Student: The target is an ACT domain-containing protein from Rhizobium ruizarguesonis: MVGVILKRQHGEYAIAQLPVLSPIPSWCDGDGFVSVSRGADELSVICLKNRVPARVTSEGDWACFKLEGPISPNESGSIHSIVGQVAENGIEVFVVSTFGGEYIFVRNRDAAASIDCLMAAGHHVT

The starting binder is a nanobody, numbered sequentially along its chain: QVQLQESGGGLVQAGGSLRLSCAASGNGRSFSSMGWYRQAPGKEREFVAGILGTYTEYADSVKGRFTISRDNAKNTVYLQMNSLKPEDTAVYYCAAARKSDNKLYWGQGTQVTVSS

Predicted complex (target, then binder):
């Protein structure tokens, strides 16, 4: 098992849902992680919760951890094993992968438990 | 087979109103999201309004003047267009999407012409 470095991102995230064919909303841009996914029946936006307008359908209270890389530079960490370790502890978790890395989301109420289980598995959480 | 049929377009004087309708026919399953796009001559197609559940979204150029609504029992989406301007002249297209189909459906379009 390869230990990785995970960095808790500042703030609380939400997943917002917008009608199909909606333009990408300007309110999603700003500090932190932003993800926009255009599906066949919706536009889905992940960003800091405080930028999501109250009228927009959203599900909030997500803590975000960025995968920084393996603790040992000559090894590769697995996002699937990290997600499995969190999920085996009964914690709801999802991942957004980008060209440059992975972002792991857990409910904010589960953030402390997620840190504990990841550290027990040999990962560093900063 | 899903088909979208627009109606209610036409010629109207500036300041006037029109109500567009778009009826979806097919297997009877409802659409999760519906909306309107428009395309004026020589311009790119642009978003006008969308609805998903009770949430509505509008292009900045039509906010306060246009209202989107739907009747789920009739699988119909409406666009109430008030305070029309010559720049609203375009072909208006209805679009609808269902999660179960993983598909976006388009209507044939209806012409709206606003004379000054």

All structures and binding effects here are computed predictions, and none is measured.

Does binding survive L52I, in the binder's CDR2, intact?

Tutor: Yes, and it is predicted to improve. The leucine lies against the target's Q17 and P19; isoleucine keeps both and also reaches L18 and E42. It is just as large and hydrophobic but branches nearer the backbone, a shape that seems to fit better here. L52I becomes the incumbent, the design that further changes build on.

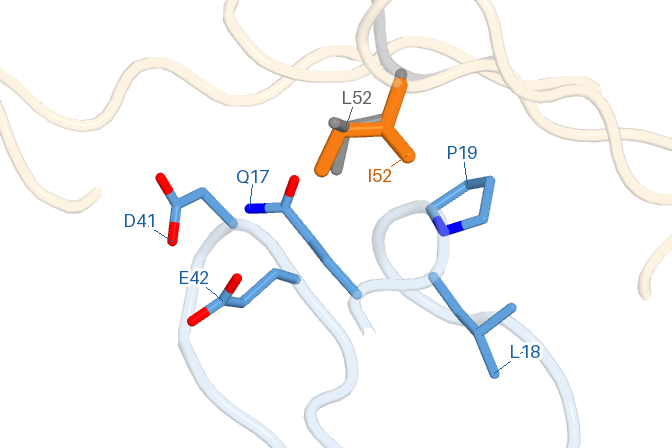
L52I near the target's Q17, L18, P19 and E42, with the old side chain gray, the new one orange and target residues blue. Dashes in these pictures mark polar contacts in a single prediction; the description keeps to bonds found in a majority of the models.

Student: How should S33F, in CDR1, rank against the incumbent?

Tutor: Far below it in the predictions. The serine touches the target's V20 and hydrogen-bonds to its backbone. With phenylalanine, no reliable bound arrangement emerges. The ring cannot make that bond and is probably too bulky so close to the target, so S33 stays.

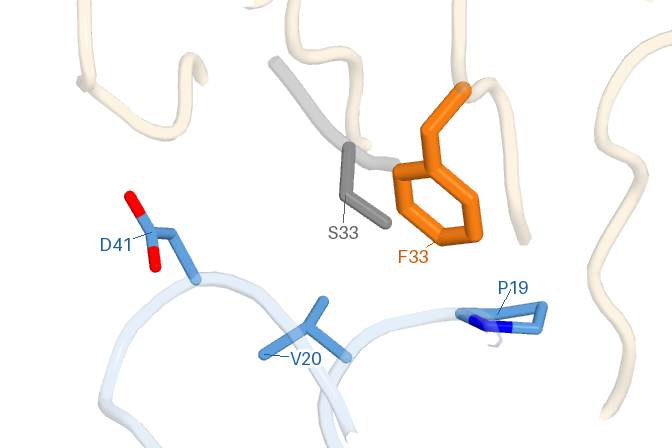
S33F beside the target's P19, V20 and D41.

Student: Rate G50V, in CDR2: helps, hurts, or neutral?

Tutor: It is predicted to hurt badly. The glycine only grazes the target's P19, and the valine variant cannot be placed with confidence. A faint contact need not mean spare room: glycine may be what lets the target come so close.

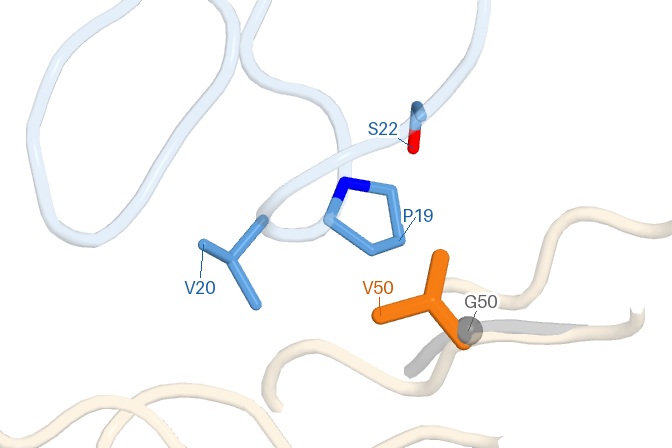
G50V laid onto the earlier design's pose, near the target's P19, V20 and S22.

Student: Does binding hold up under A97Y, in CDR3?

Tutor: No, predicted binding weakens sharply. The alanine rests against the target's D41. Tyrosine touches both A40 and D41, but the binder's S32 loses its hydrogen bond to D41. The ring may disturb how that target loop sits, costing more than the added contact repays.

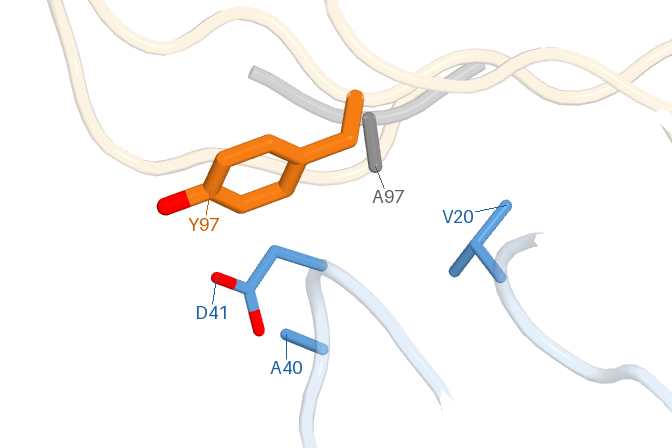
A97Y with the target's V20, A40 and D41.

Student: Where does Y55W, in CDR2, stand against the incumbent?

Tutor: Below it, as modelled. The tyrosine lies across the target's L18, P19, R55 and V56. Tryptophan keeps the others but loses P19, and the binder's neighboring T56 loses its backbone hydrogen bond to R55. The larger ring seems to sit less snugly.

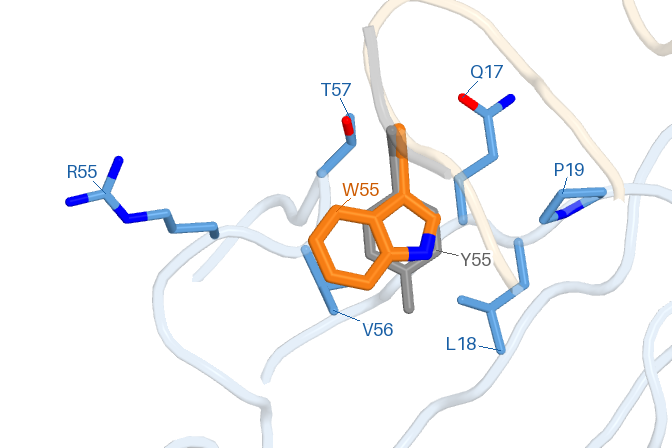
Y55W among the target's L18, P19, R55 and V56.

Student: Is T56S, next door, helpful, harmful, or neutral?

Tutor: About neutral, by prediction. Threonine and serine both hydrogen-bond to the target's R55 through their own backbone, which is probably why losing a side-chain methyl matters little. With no clear gain, the incumbent keeps T56.

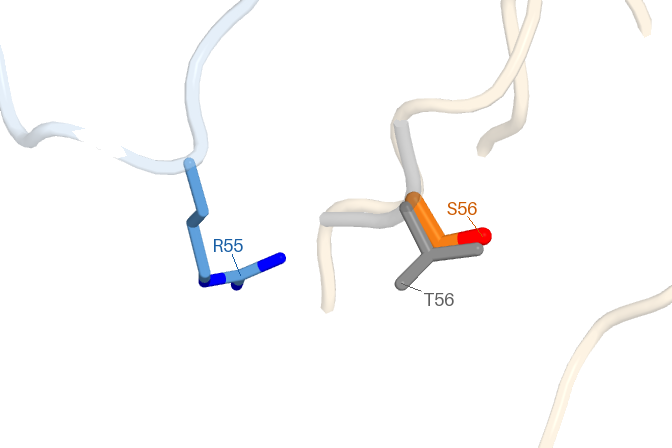
T56S beside the target's R55.

Student: Does binding come through Y55R intact?

Tutor: No, it is expected to weaken greatly, and the model finds no convincing complex. Arginine gives up the aromatic ring that covers the target's L18, P19 and V56. It could also put a positive charge beside the target's R55, which would likely repel it.

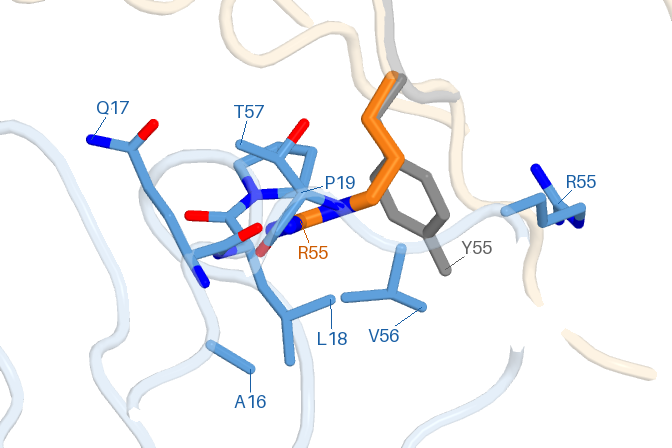
Y55R overlaid on the earlier design's pose, near the target's L18, P19, R55 and V56.

Student: How does L104V, in CDR3, compare with the incumbent?

Tutor: It ranks above it in predicted binding. Leucine and valine both touch the target's L21; the difference appears elsewhere, as the binder's framework Y37 gains a hydrogen bond to the backbone of the target's V20. Perhaps the shorter side chain lets that loop settle closer while preserving the hydrophobic contact. The incumbent now carries L52I and L104V.

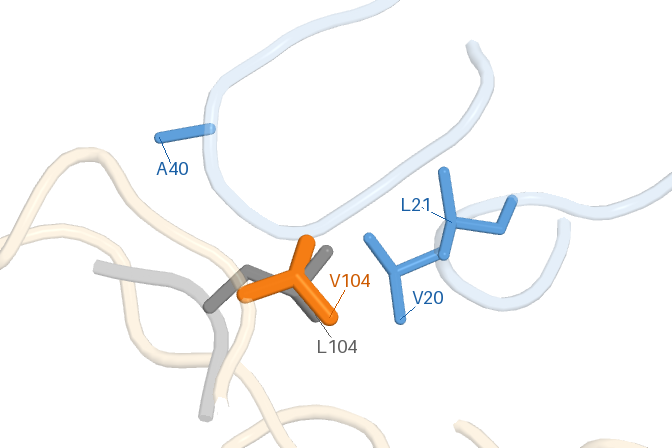
L104V near the target's V20, L21 and A40.

Student: How would you rate I52A?

Tutor: It hurts heavily in the predictions. Isoleucine spans the target's Q17, L18, P19 and E42, whereas the alanine variant has no dependable placement. A lone methyl presumably leaves too much of that space empty.

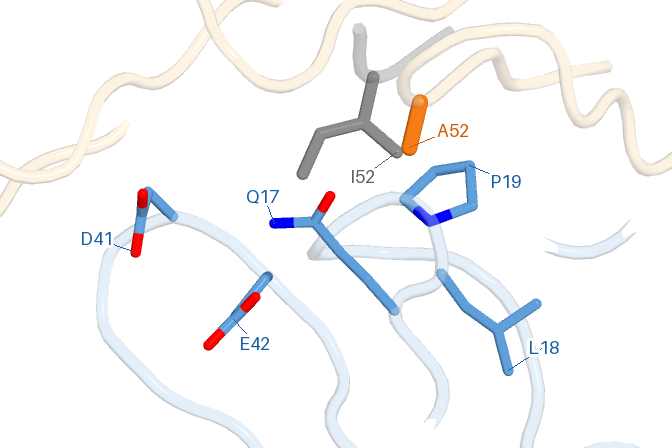
I52A with the target's Q17, L18, P19 and E42.

Student: Does binding survive I52N?

Tutor: No, the modelled loss is large, again without a trustworthy complex. Asparagine is nearer isoleucine's size, but polar. Although the target's Q17 and E42 are polar too, the spot beside L18 and P19 seems to favor a hydrocarbon surface over an amide.

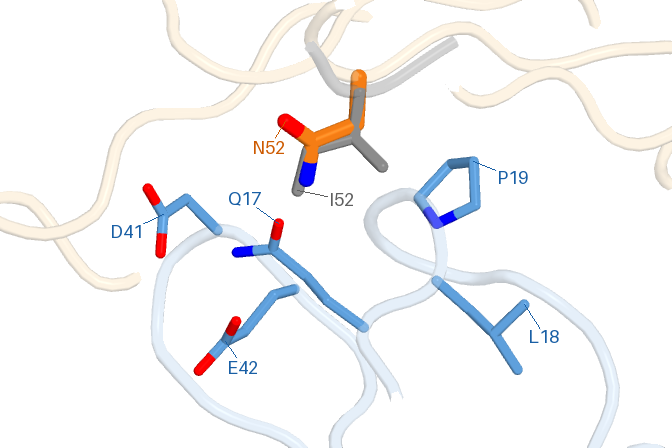
I52N laid onto the earlier design's pose, near the target's Q17, L18, P19 and E42.

Student: Where should A97V rank?

Tutor: Far below the incumbent, as computed. The alanine now touches the target's V20 as well as D41, and with valine the binding geometry becomes uncertain. Together with the tyrosine result, this suggests a gap too tight for even a modest enlargement.

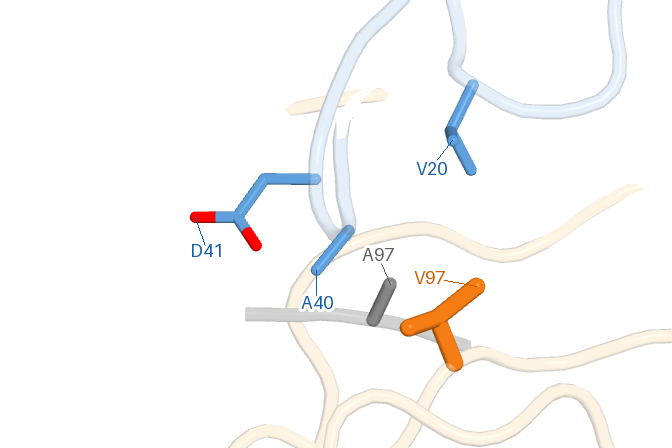
A97V beside the target's V20, A40 and D41.

Student: Does I52W help, hurt, or make no difference?

Tutor: It is predicted to hurt severely, and no credible bound structure appears. Tryptophan is amply hydrophobic, but its rigid double ring probably cannot fit where isoleucine nestles among the target's Q17, L18, P19 and E42.

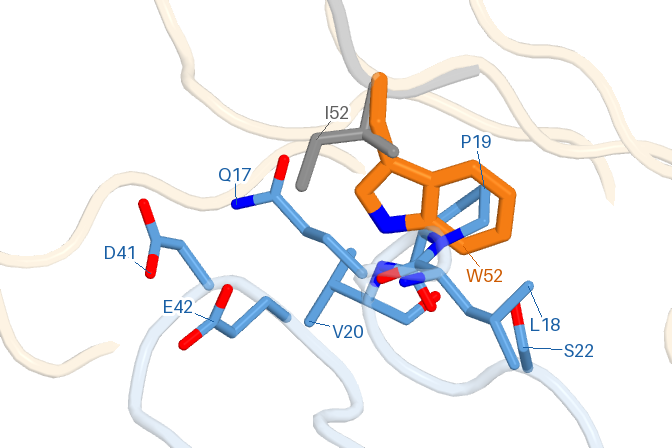
I52W overlaid on the earlier design's pose, with target residues including Q17, L18, P19 and E42.

Student: Is binding preserved with S33G?

Tutor: No, it drops steeply in the model. Glycine makes no consistent contact with the target, so serine's contact with V20 and its hydrogen bond to that backbone both vanish. Since phenylalanine also fares badly, the small hydroxyl-bearing side chain itself seems to matter.

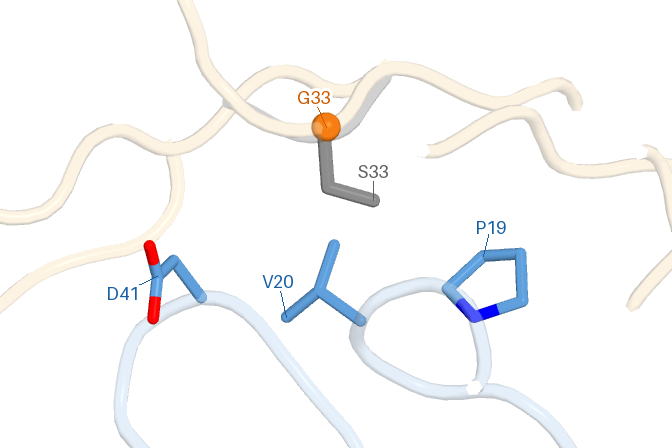
S33G near the target's P19, V20 and D41.

Student: How does G50T rank against the incumbent?

Tutor: Far lower, by prediction. Where glycine just brushes the target's P19, threonine leaves the complex unresolved. It is shaped much like valine but carries a hydroxyl, so their shared result points toward crowding more than polarity.

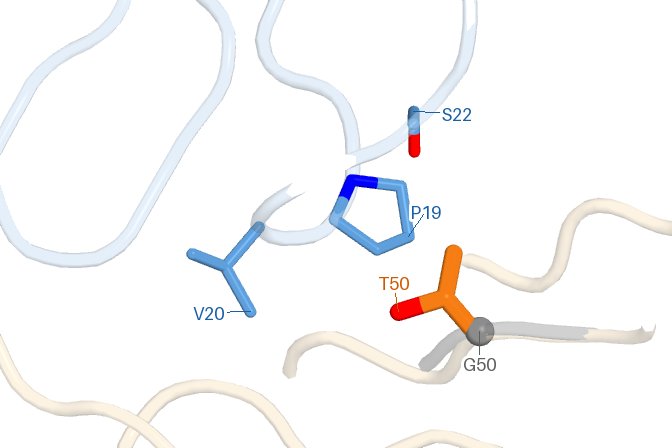
G50T laid onto the earlier design's pose, near the target's P19, V20 and S22.

Student: Rate I52Y: helps, hurts, or neutral?

Tutor: It hurts predicted binding. Tyrosine keeps the target's Q17, P19 and E42, trades L18 for D41, and hydrogen-bonds to Q17 and D41. The binder's F47 also gains contact with L21. However, the binder's Y37 loses its bond to the V20 backbone, E57 leaves P19, and A97 leaves V20. The new bonds may soften the cost of a large ring, but the surrounding fit apparently suffers more.

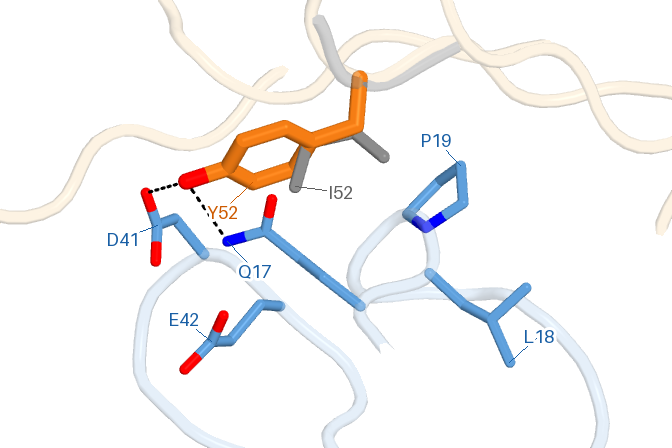
I52Y among the target's Q17, L18, P19, D41 and E42.

Student: Does binding withstand I52S?

Tutor: No, it is expected to weaken greatly. Serine touches only the target's P19, giving up Q17, L18 and E42. Like alanine, it looks too short to fill the space.

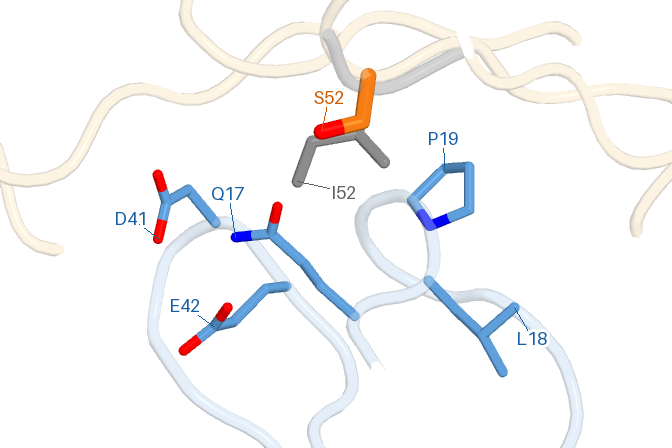
I52S with the target's Q17, L18, P19 and E42.

Student: And how should G50R be ranked?

Tutor: Far below the incumbent in the predictions, with no reliable placement on the target. Glycine's slight contact with the target's P19 gives way to a long, charged side chain, which probably has no more room than valine or threonine.

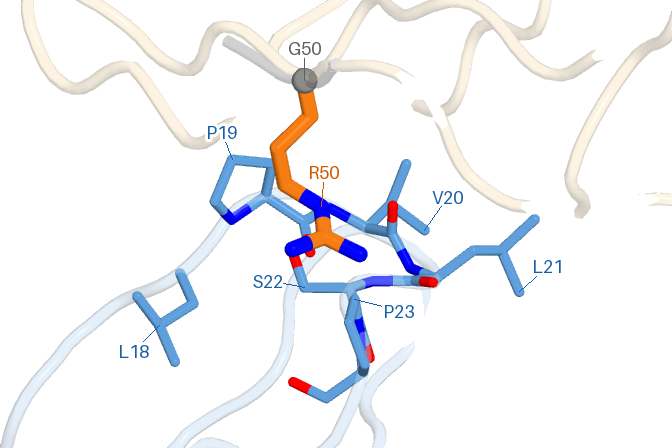
G50R overlaid on the earlier design's pose, along the target's L18 to P23.

Student: Which design comes out best overall?

Tutor: The one carrying L52I and L104V. It is predicted to bind far better than the start, though confidence in its modelled interface is only moderate. Its sequence is: QVQLQESGGGLVQAGGSLRLSCAASGNGRSFSSMGWYRQAPGKEREFVAGIIGTYTEYADSVKGRFTISRDNAKNTVYLQMNSLKPEDTAVYYCAAARKSDNKVYWGQGTQVTVSS

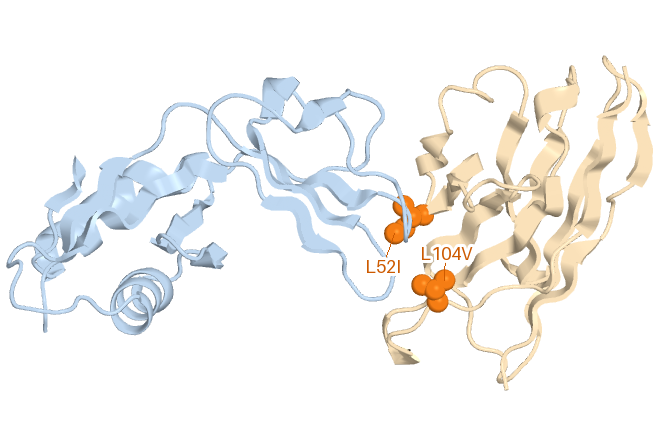
The whole final complex, with the target pale blue, the binder pale orange and the side chains that differ from the start as orange spheres.

Student: So what does this target want from a binder?

Tutor: The predictions favor a close fit around the target's Q17 to P23 stretch, flanked by contacts at D41 and R55. At binder position 52 they favor a medium, branched hydrophobic side chain, isoleucine above leucine. At 55 they favor tyrosine, covering the target's L18, P19, R55 and V56, and at 104 a compact valine against L21. The binder's framework Y37 and W106 also meet L21, while F47 meets S22 and P23, though these positions are never varied.

Polar contacts complete the modelled interface. The binder's S33 and Y37 bond to the target's V20 backbone, and S32 and the K99 backbone bond to D41. The target's R55 forms a salt bridge with the binder's E57 and a hydrogen bond with the backbone at 56, where threonine and serine serve about equally.

The predictions argue against enlarging the binder's G50 or A97, stripping or bulking up S33, placing tryptophan or arginine at 55, and putting small, polar or aromatic residues at 52. The favored changes are subtle adjustments of hydrophobic shape that leave the nearby hydrogen bonds in place.